Shaping a minibinder for a bird glucagon receptor-like protein

A tryptophan juts from a helix of the target, a glucagon receptor-like protein from Neognathae, offering its broad ring to a 69-residue, three-helix minibinder. Every structure and effect on binding described here comes from computation, not experiment.

Target sequence: MGRPPLLSRVLRGTEDRSAQATLLAWHQYRLTCEQHLRLAPPSPGPVCNRSFDLYACWGDGTPNSTVTVPCPSYLPWHHRVQGGVVVRRCGPDGRWETDESGRTWQDNSQCEDTAPGQPLQ

Starting binder: QKDPEKIAKKFYKKFKKKMRELKNNKDADDDDAMKVFAKLFMEFLRELSKRGNEKEQEAALEMLAKLFQ

This is the structural model for those sequences.
Amino acid sequence: MGRPPLLSRVLRGTEDRSAQATLLAWHQYRLTCEQHLRLAPPSPGPVCNRSFDLYACWGDGTPNSTVTVPCPSYLPWHHRVQGGVVVRRCGPDGRWETDESGRTWQDNSQCEDTAPGQPLQ
Amino acid sequence: QKDPEKIAKKFYKKFKKKMRELKNNKDADDDDAMKVFAKLFMEFLRELSKRGNEKEQEAALEMLAKLFQ
Repeated sequence: MGRPPLLSRVLRGTEDRSAQATLLAWHQYRLTCEQHLRLAPPSPGPVCNRSFDLYACWGDGTPNSTVTVPCPSYLPWHHRVQGGVVVRRCGPDGRWETDESGRTWQDNSQCEDTAPGQPLQ
Repeated sequence: QKDPEKIAKKFYKKFKKKMRELKNNKDADDDDAMKVFAKLFMEFLRELSKRGNEKEQEAALEMLAKLFQ
């Protein structure tokens, strides 16, 4: 259990309290992720590399697989997406699949906040 | 190409505008403000992730901390 970083300590205004809660949760998620990734043993053979991508925590991906992680717990609407996952694909060469812009492809759609009563379509 | 200060300042400006709008709504609560921050923060993180340089990403986060002082 570490001290909050400088960023979370400077959020003091009343209108900033809600921002403080989310930022603190995100920072705790980041610290937990970075510790897990640092301490996890190296995987044998080629893998898609572990990383914290500022949004979610990824362990090593098995080549030629679809990889999922839970929706991040720091999201204020997390209770509405508890069964959801973020999705990536790890190619057969141990490289994360990318989109047309060259960025790592990932699907966050299960983790987005939708209004109650969203139409079926 | 934007420096990290511009990315953080753009986020902060949007946040302050949205928070002023929420203050004018008597029924808005801390959960509403938290969701506004979280949505804008996710956009900020998405923009930072487009930059591959960790030093620039950390500089933007540091600038954001200063703006919220």

That tryptophan, target W26, meets binder F41, L45 and L61. The binder's second helix also lies against target loops carrying L54, Y55, P76 and W77. Each trial edits the binder and is compared with the current lead, initially this starting design.

Trial 1 pairs F41->L with L61->V and is predicted to diminish binding sharply. F41 in helix 2 rests against target L23 and W26, and L61 in helix 3 also touches W26. The variant cannot be placed reliably, but shrinking both side chains probably leaves the tryptophan poorly covered.

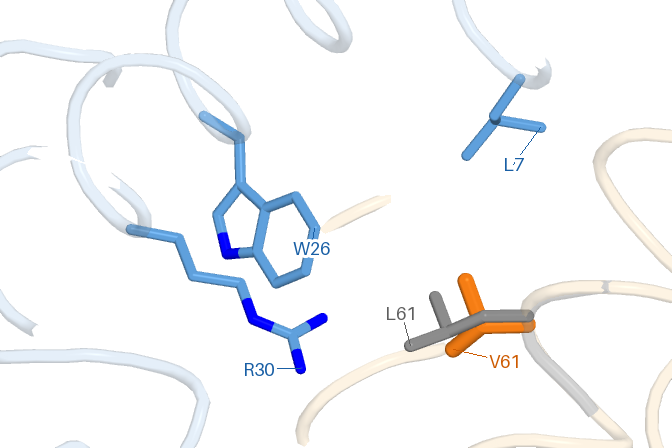
L61->V, overlaid on the earlier pose near target L7, W26 and R30, with the old side chain gray, the new one orange and target residues blue. Throughout, dashed lines are the polar contacts of just the one model drawn; only those that persist from model to model count as bonds in the text.

In trial 2, K39->E is predicted to diminish binding. The helix 2 lysine lies against target W77. Glutamate is shorter and oppositely charged, which may suit that neighborhood less, though no dependable pose confirms this.

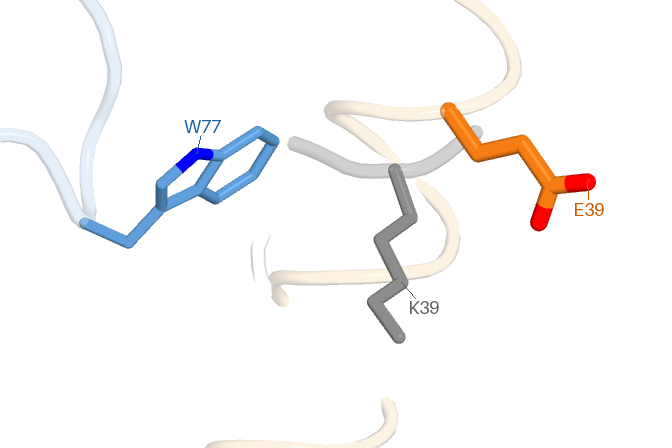
K39->E beside target W77.

Trial 3 combines F41->L with A65->G, and predicted binding diminishes. The ring touching target L23 and W26 is again removed, while A65 has no consistent partner. Lost packing or a glycine loosening helix 3 could be responsible, but the variant's placement is uncertain.

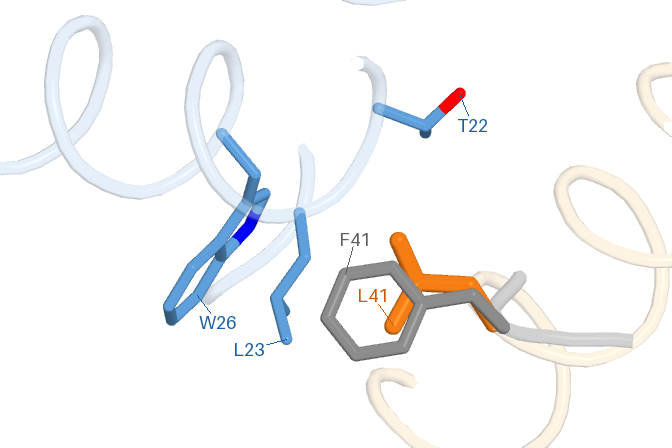
F41->L with target T22, L23 and W26.

A38->H, in trial 4, is expected to diminish binding. This helix 2 alanine tucks against target P76 and W77. No convincing pose emerges with histidine, perhaps because its ring needs more room than the site offers.

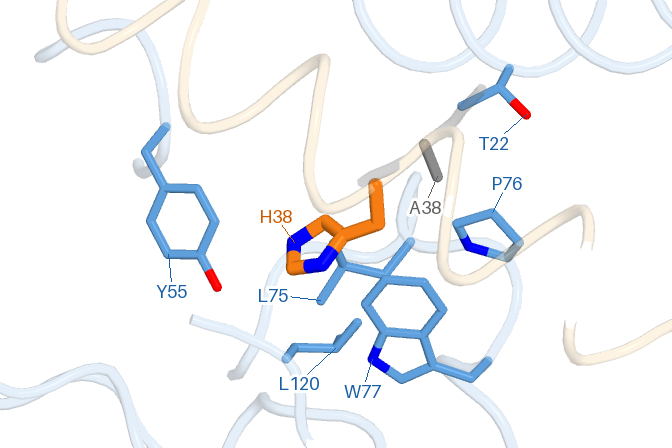
A38->H among target Y55, L75, P76 and W77.

Trial 5 makes K23->R and K50->Q, leaving predicted binding about the same. In helix 1, R23 forms a salt bridge to target E15 that lysine lacked, while loop residue Q50 touches target R103 as K50 did. The binder shifts and picks up other contacts, but its R46 also nears the like-charged target R103, possibly offsetting them.

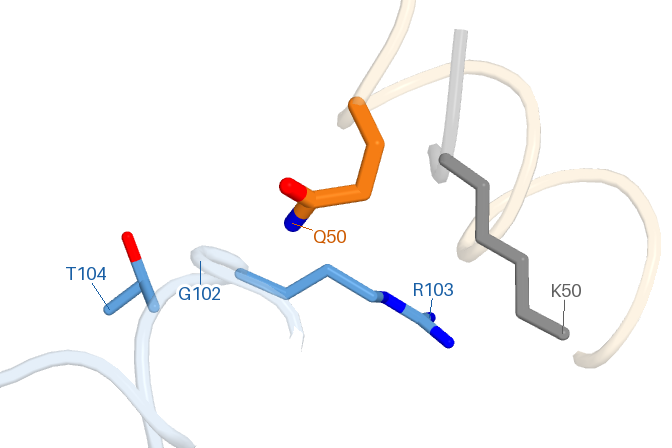
K50->Q near target G102, R103 and T104.

With F41->L and E58->W, trial 6 is predicted to diminish binding greatly. Besides trimming position 41, it removes the helix 3 glutamate that pairs with target R30. Either loss could matter, and there is no trustworthy pose to examine.

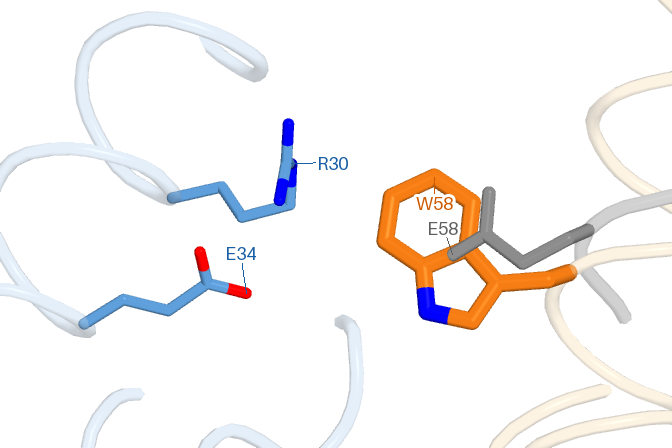
E58->W near target R30 and E34.

Trial 7 makes K50->D, which is predicted to boost binding. Lysine puts a positive side chain against target R103, whereas aspartate keeps the contact and adds a salt bridge. Since the variant with neutral glutamine brought no gain, the added attraction is the likely cause. This design becomes the current lead.

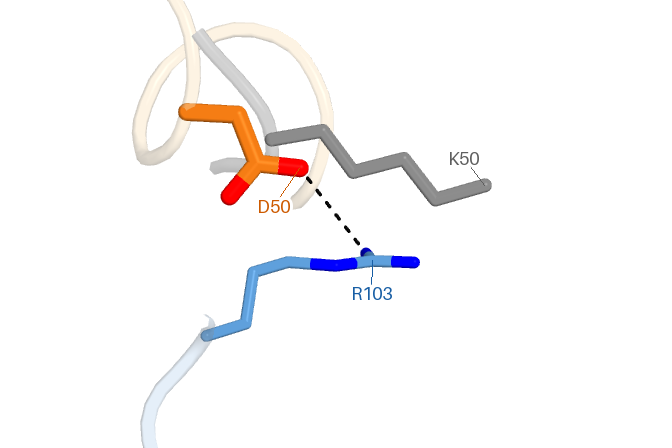
K50->D beside target R103.

In trial 8, K35->R and M42->V together give a large predicted boost to binding. Both sit in helix 2. In the current lead, K35 forms a salt bridge with target D113; arginine keeps it and also lies against target W77, a natural partner for its flat charged group. M42 touches target Y55 and W77, but the smaller valine touches only Y55.

The binder shifts, bringing K39 against target W77 and D113 and L45 against target Y74, while D30 leaves target T14. The helix may simply seat better, though neither edit can be credited alone. Both carry forward.

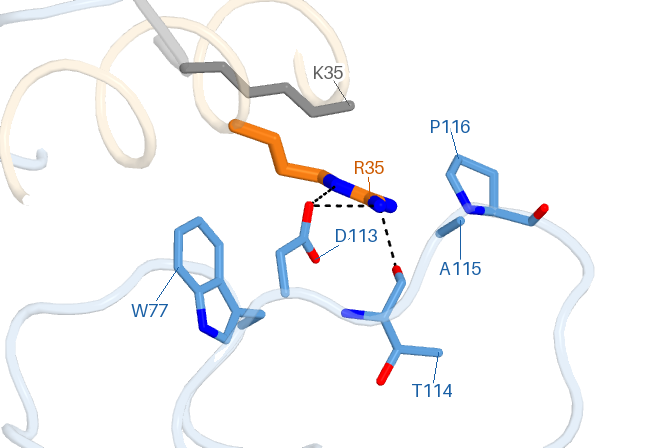
K35->R with target W77, D113 and P116.

F68->N, in trial 9, is predicted to diminish binding steeply. In the current lead, this phenylalanine near the end of helix 3 rests on target A19. Small, polar asparagine probably cannot replace that hydrophobic contact, although the variant's pose is unresolved.

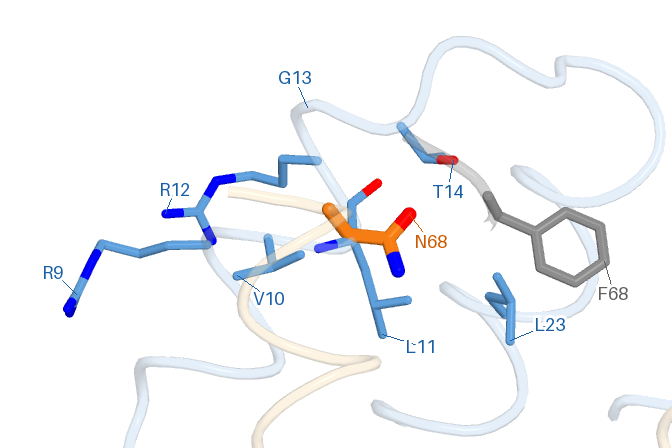
F68->N, overlaid on the earlier pose near target V10, L11, T14 and L23.

Trial 10 tries K39->A with E54->Q, and predicted binding holds steady. Alanine gives up lysine's salt bridge to target D113 and only grazes target W77, suggesting those contacts are dispensable here. Binder position 54, in helix 3, has no lasting contact either way. Neither edit is kept.

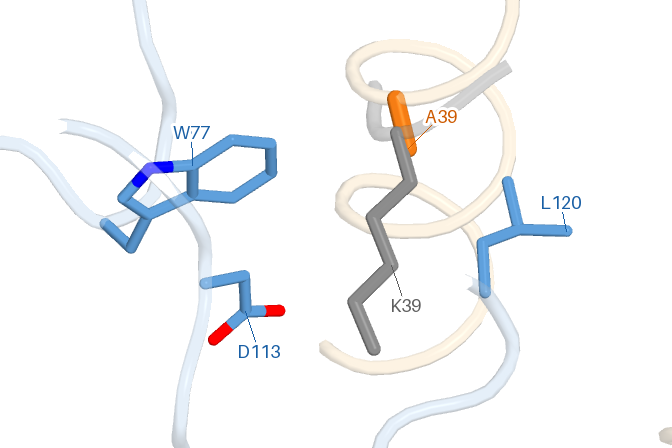
K39->A near target W77, D113 and L120.

In trial 11, L48->F is predicted to diminish binding severely. Both side chains reach target L54 from helix 2, but nearby D50 loses its packing against target R103. The bulkier ring may disturb this corner, though the contacts hardly explain so large a drop.

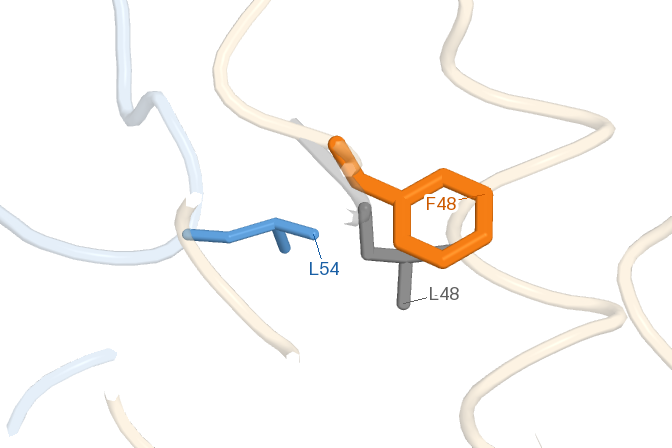
L48->F beside target L54.

Trial 12 brings V42->E and Q69->Y, which greatly diminish predicted binding. Glutamate still touches target Y55 and adds a hydrogen bond to target N108, while the binder's terminal residue trades target V10 for Q20. As the pose moves, R46 loses its own hydrogen bond to target N108, and L45 leaves target Y74. A charge in hydrophobic surroundings is a plausible cost, but the tyrosine may contribute too.

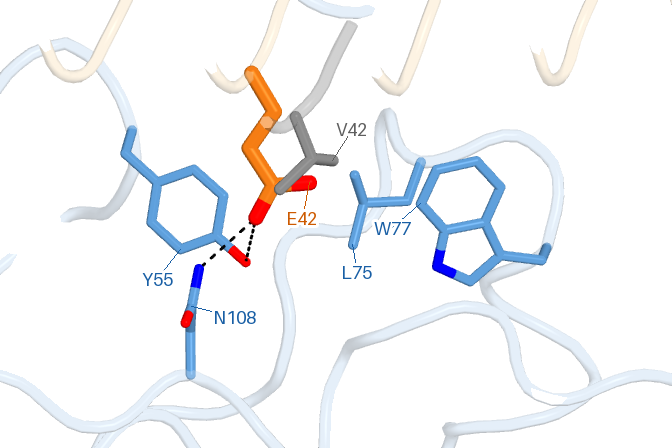
V42->E among target Y55, L75, W77 and N108.

F15->Y and D32->M, in trial 13, are predicted to boost binding. In helix 1, F15 only brushes target S18, whereas tyrosine, with its added hydroxyl, rests against target D16 and hydrogen-bonds to it. In helix 2, D32 has no regular partner, and methionine just reaches target G117 and Q118. K39 loses its packing on target W77 and D113. The new hydrogen bond is a tempting explanation, but the edits are not tested separately. Both join the current lead.

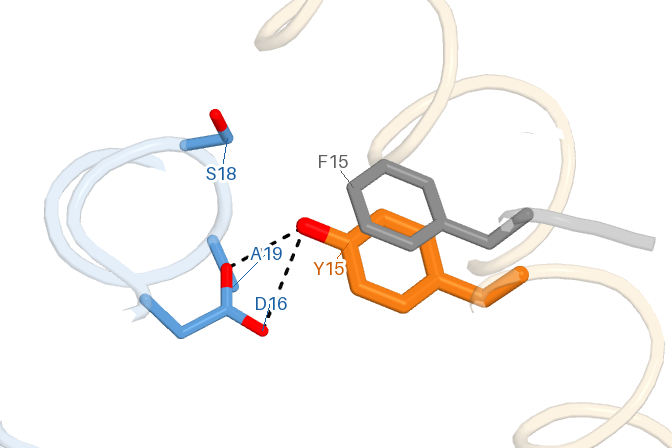
F15->Y with target D16, S18 and A19.

Trial 14 combines M34->A and A60->G with little change in predicted binding. Alanine at 34 in helix 2 still touches target P76, so methionine's length seems unnecessary. Position 60 in helix 3 makes no stable contact before or after. The current lead stands.

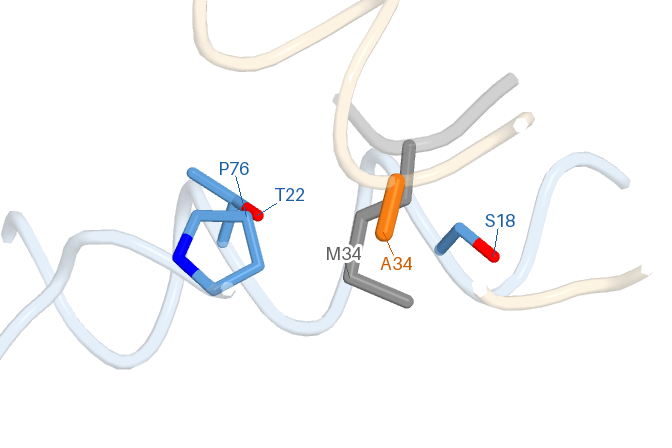
M34->A near target S18, T22 and P76.

After N25->D and R51->Y in trial 15, predicted binding is essentially unchanged. Both are loop positions, and neither new side chain engages the target. Removing R51 from beside the positive target R103 might seem helpful, but the pair shows no net benefit and is not adopted.

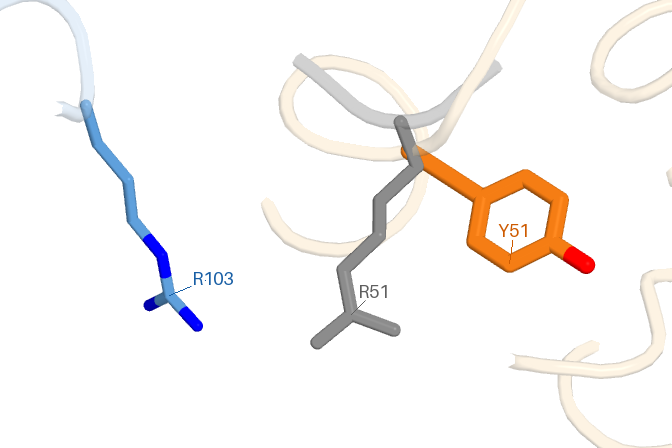
R51->Y near target R103.

Trial 16 makes K26->G, with no appreciable effect on predicted binding. Neither residue at this loop position holds on to the target, and contact changes elsewhere apparently balance out. The edit is not kept.

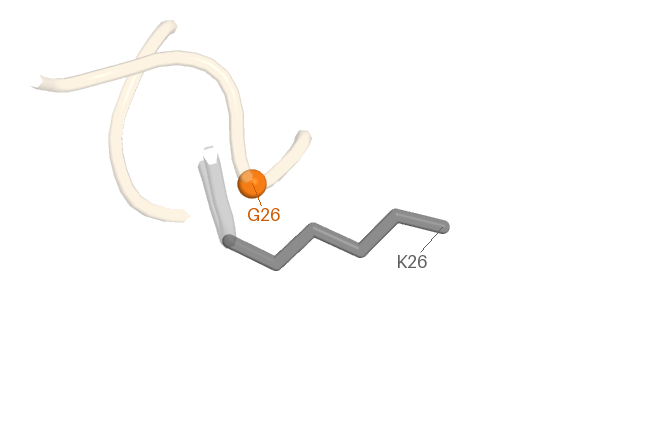
K26->G, with no target residue close enough to draw.

In trial 17, M32->A and F37->V are predicted to diminish binding sharply. Alanine gives up only a glancing touch on target G117 and Q118. F37 in helix 2 spans target A19, T22 and L23, but valine reaches just S18 and A19, and binder R46 loses its hold on target Q106 and N108. The missing ring looks the likelier cause, though it is not isolated.

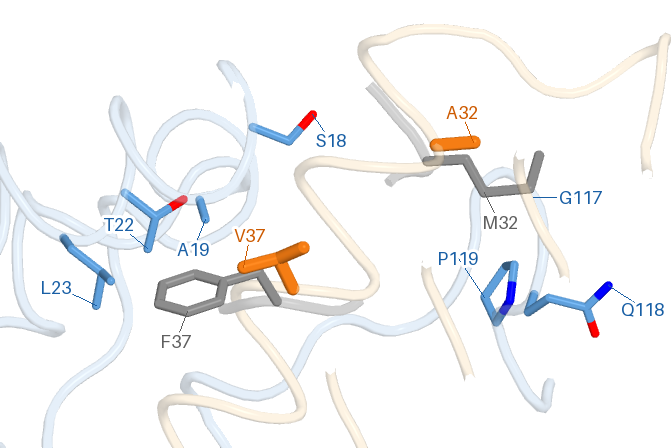
F37->V and M32->A with target A19, T22, L23, G117 and Q118.

The best design overall comes from trial 13. It carries F15->Y, D32->M, K35->R, M42->V and K50->D, has a confidently modelled interface, and is predicted to bind far better than the start.

Final binder: QKDPEKIAKKFYKKYKKKMRELKNNKDADDDMAMRVFAKLFVEFLRELSDRGNEKEQEAALEMLAKLFQ

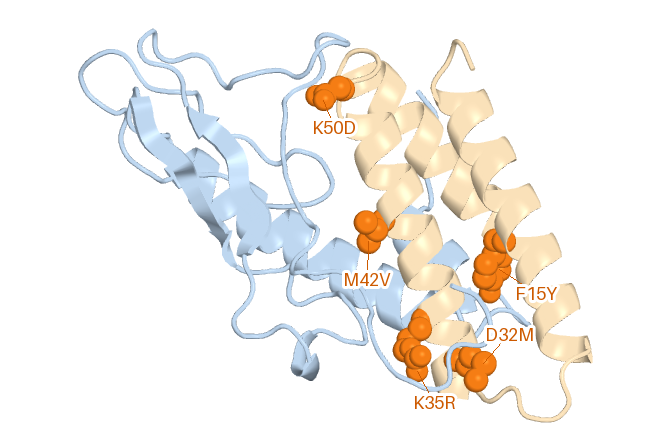
The final complex, with the target pale blue, the binder pale orange and side chains that differ from the start as orange spheres.

For this target, the predictions favor aromatic rings along its helix: binder F37, F41 and F68 over target A19, T22, L23 and W26, supported by L45 and L61. Against the target's loops they favor modest aliphatic side chains, with A38 at target P76 and W77, V42 at target Y55, and L48 at target L54.

Around that core, they favor complementary polar groups: R35 by target D113 and W77, E58 by target R30, Y15 by target D16, and D50 by target R103, although the final model shows that last pair touching without a salt bridge. Several of these preferences rest on paired edits.

The predictions argue against shrinking the aromatic core, adding bulk at binder positions 38 or 48, and placing glutamate at 39 or 42. They tolerate alanine at 34 and 39, and the loop edits tried at 25, 26 and 51.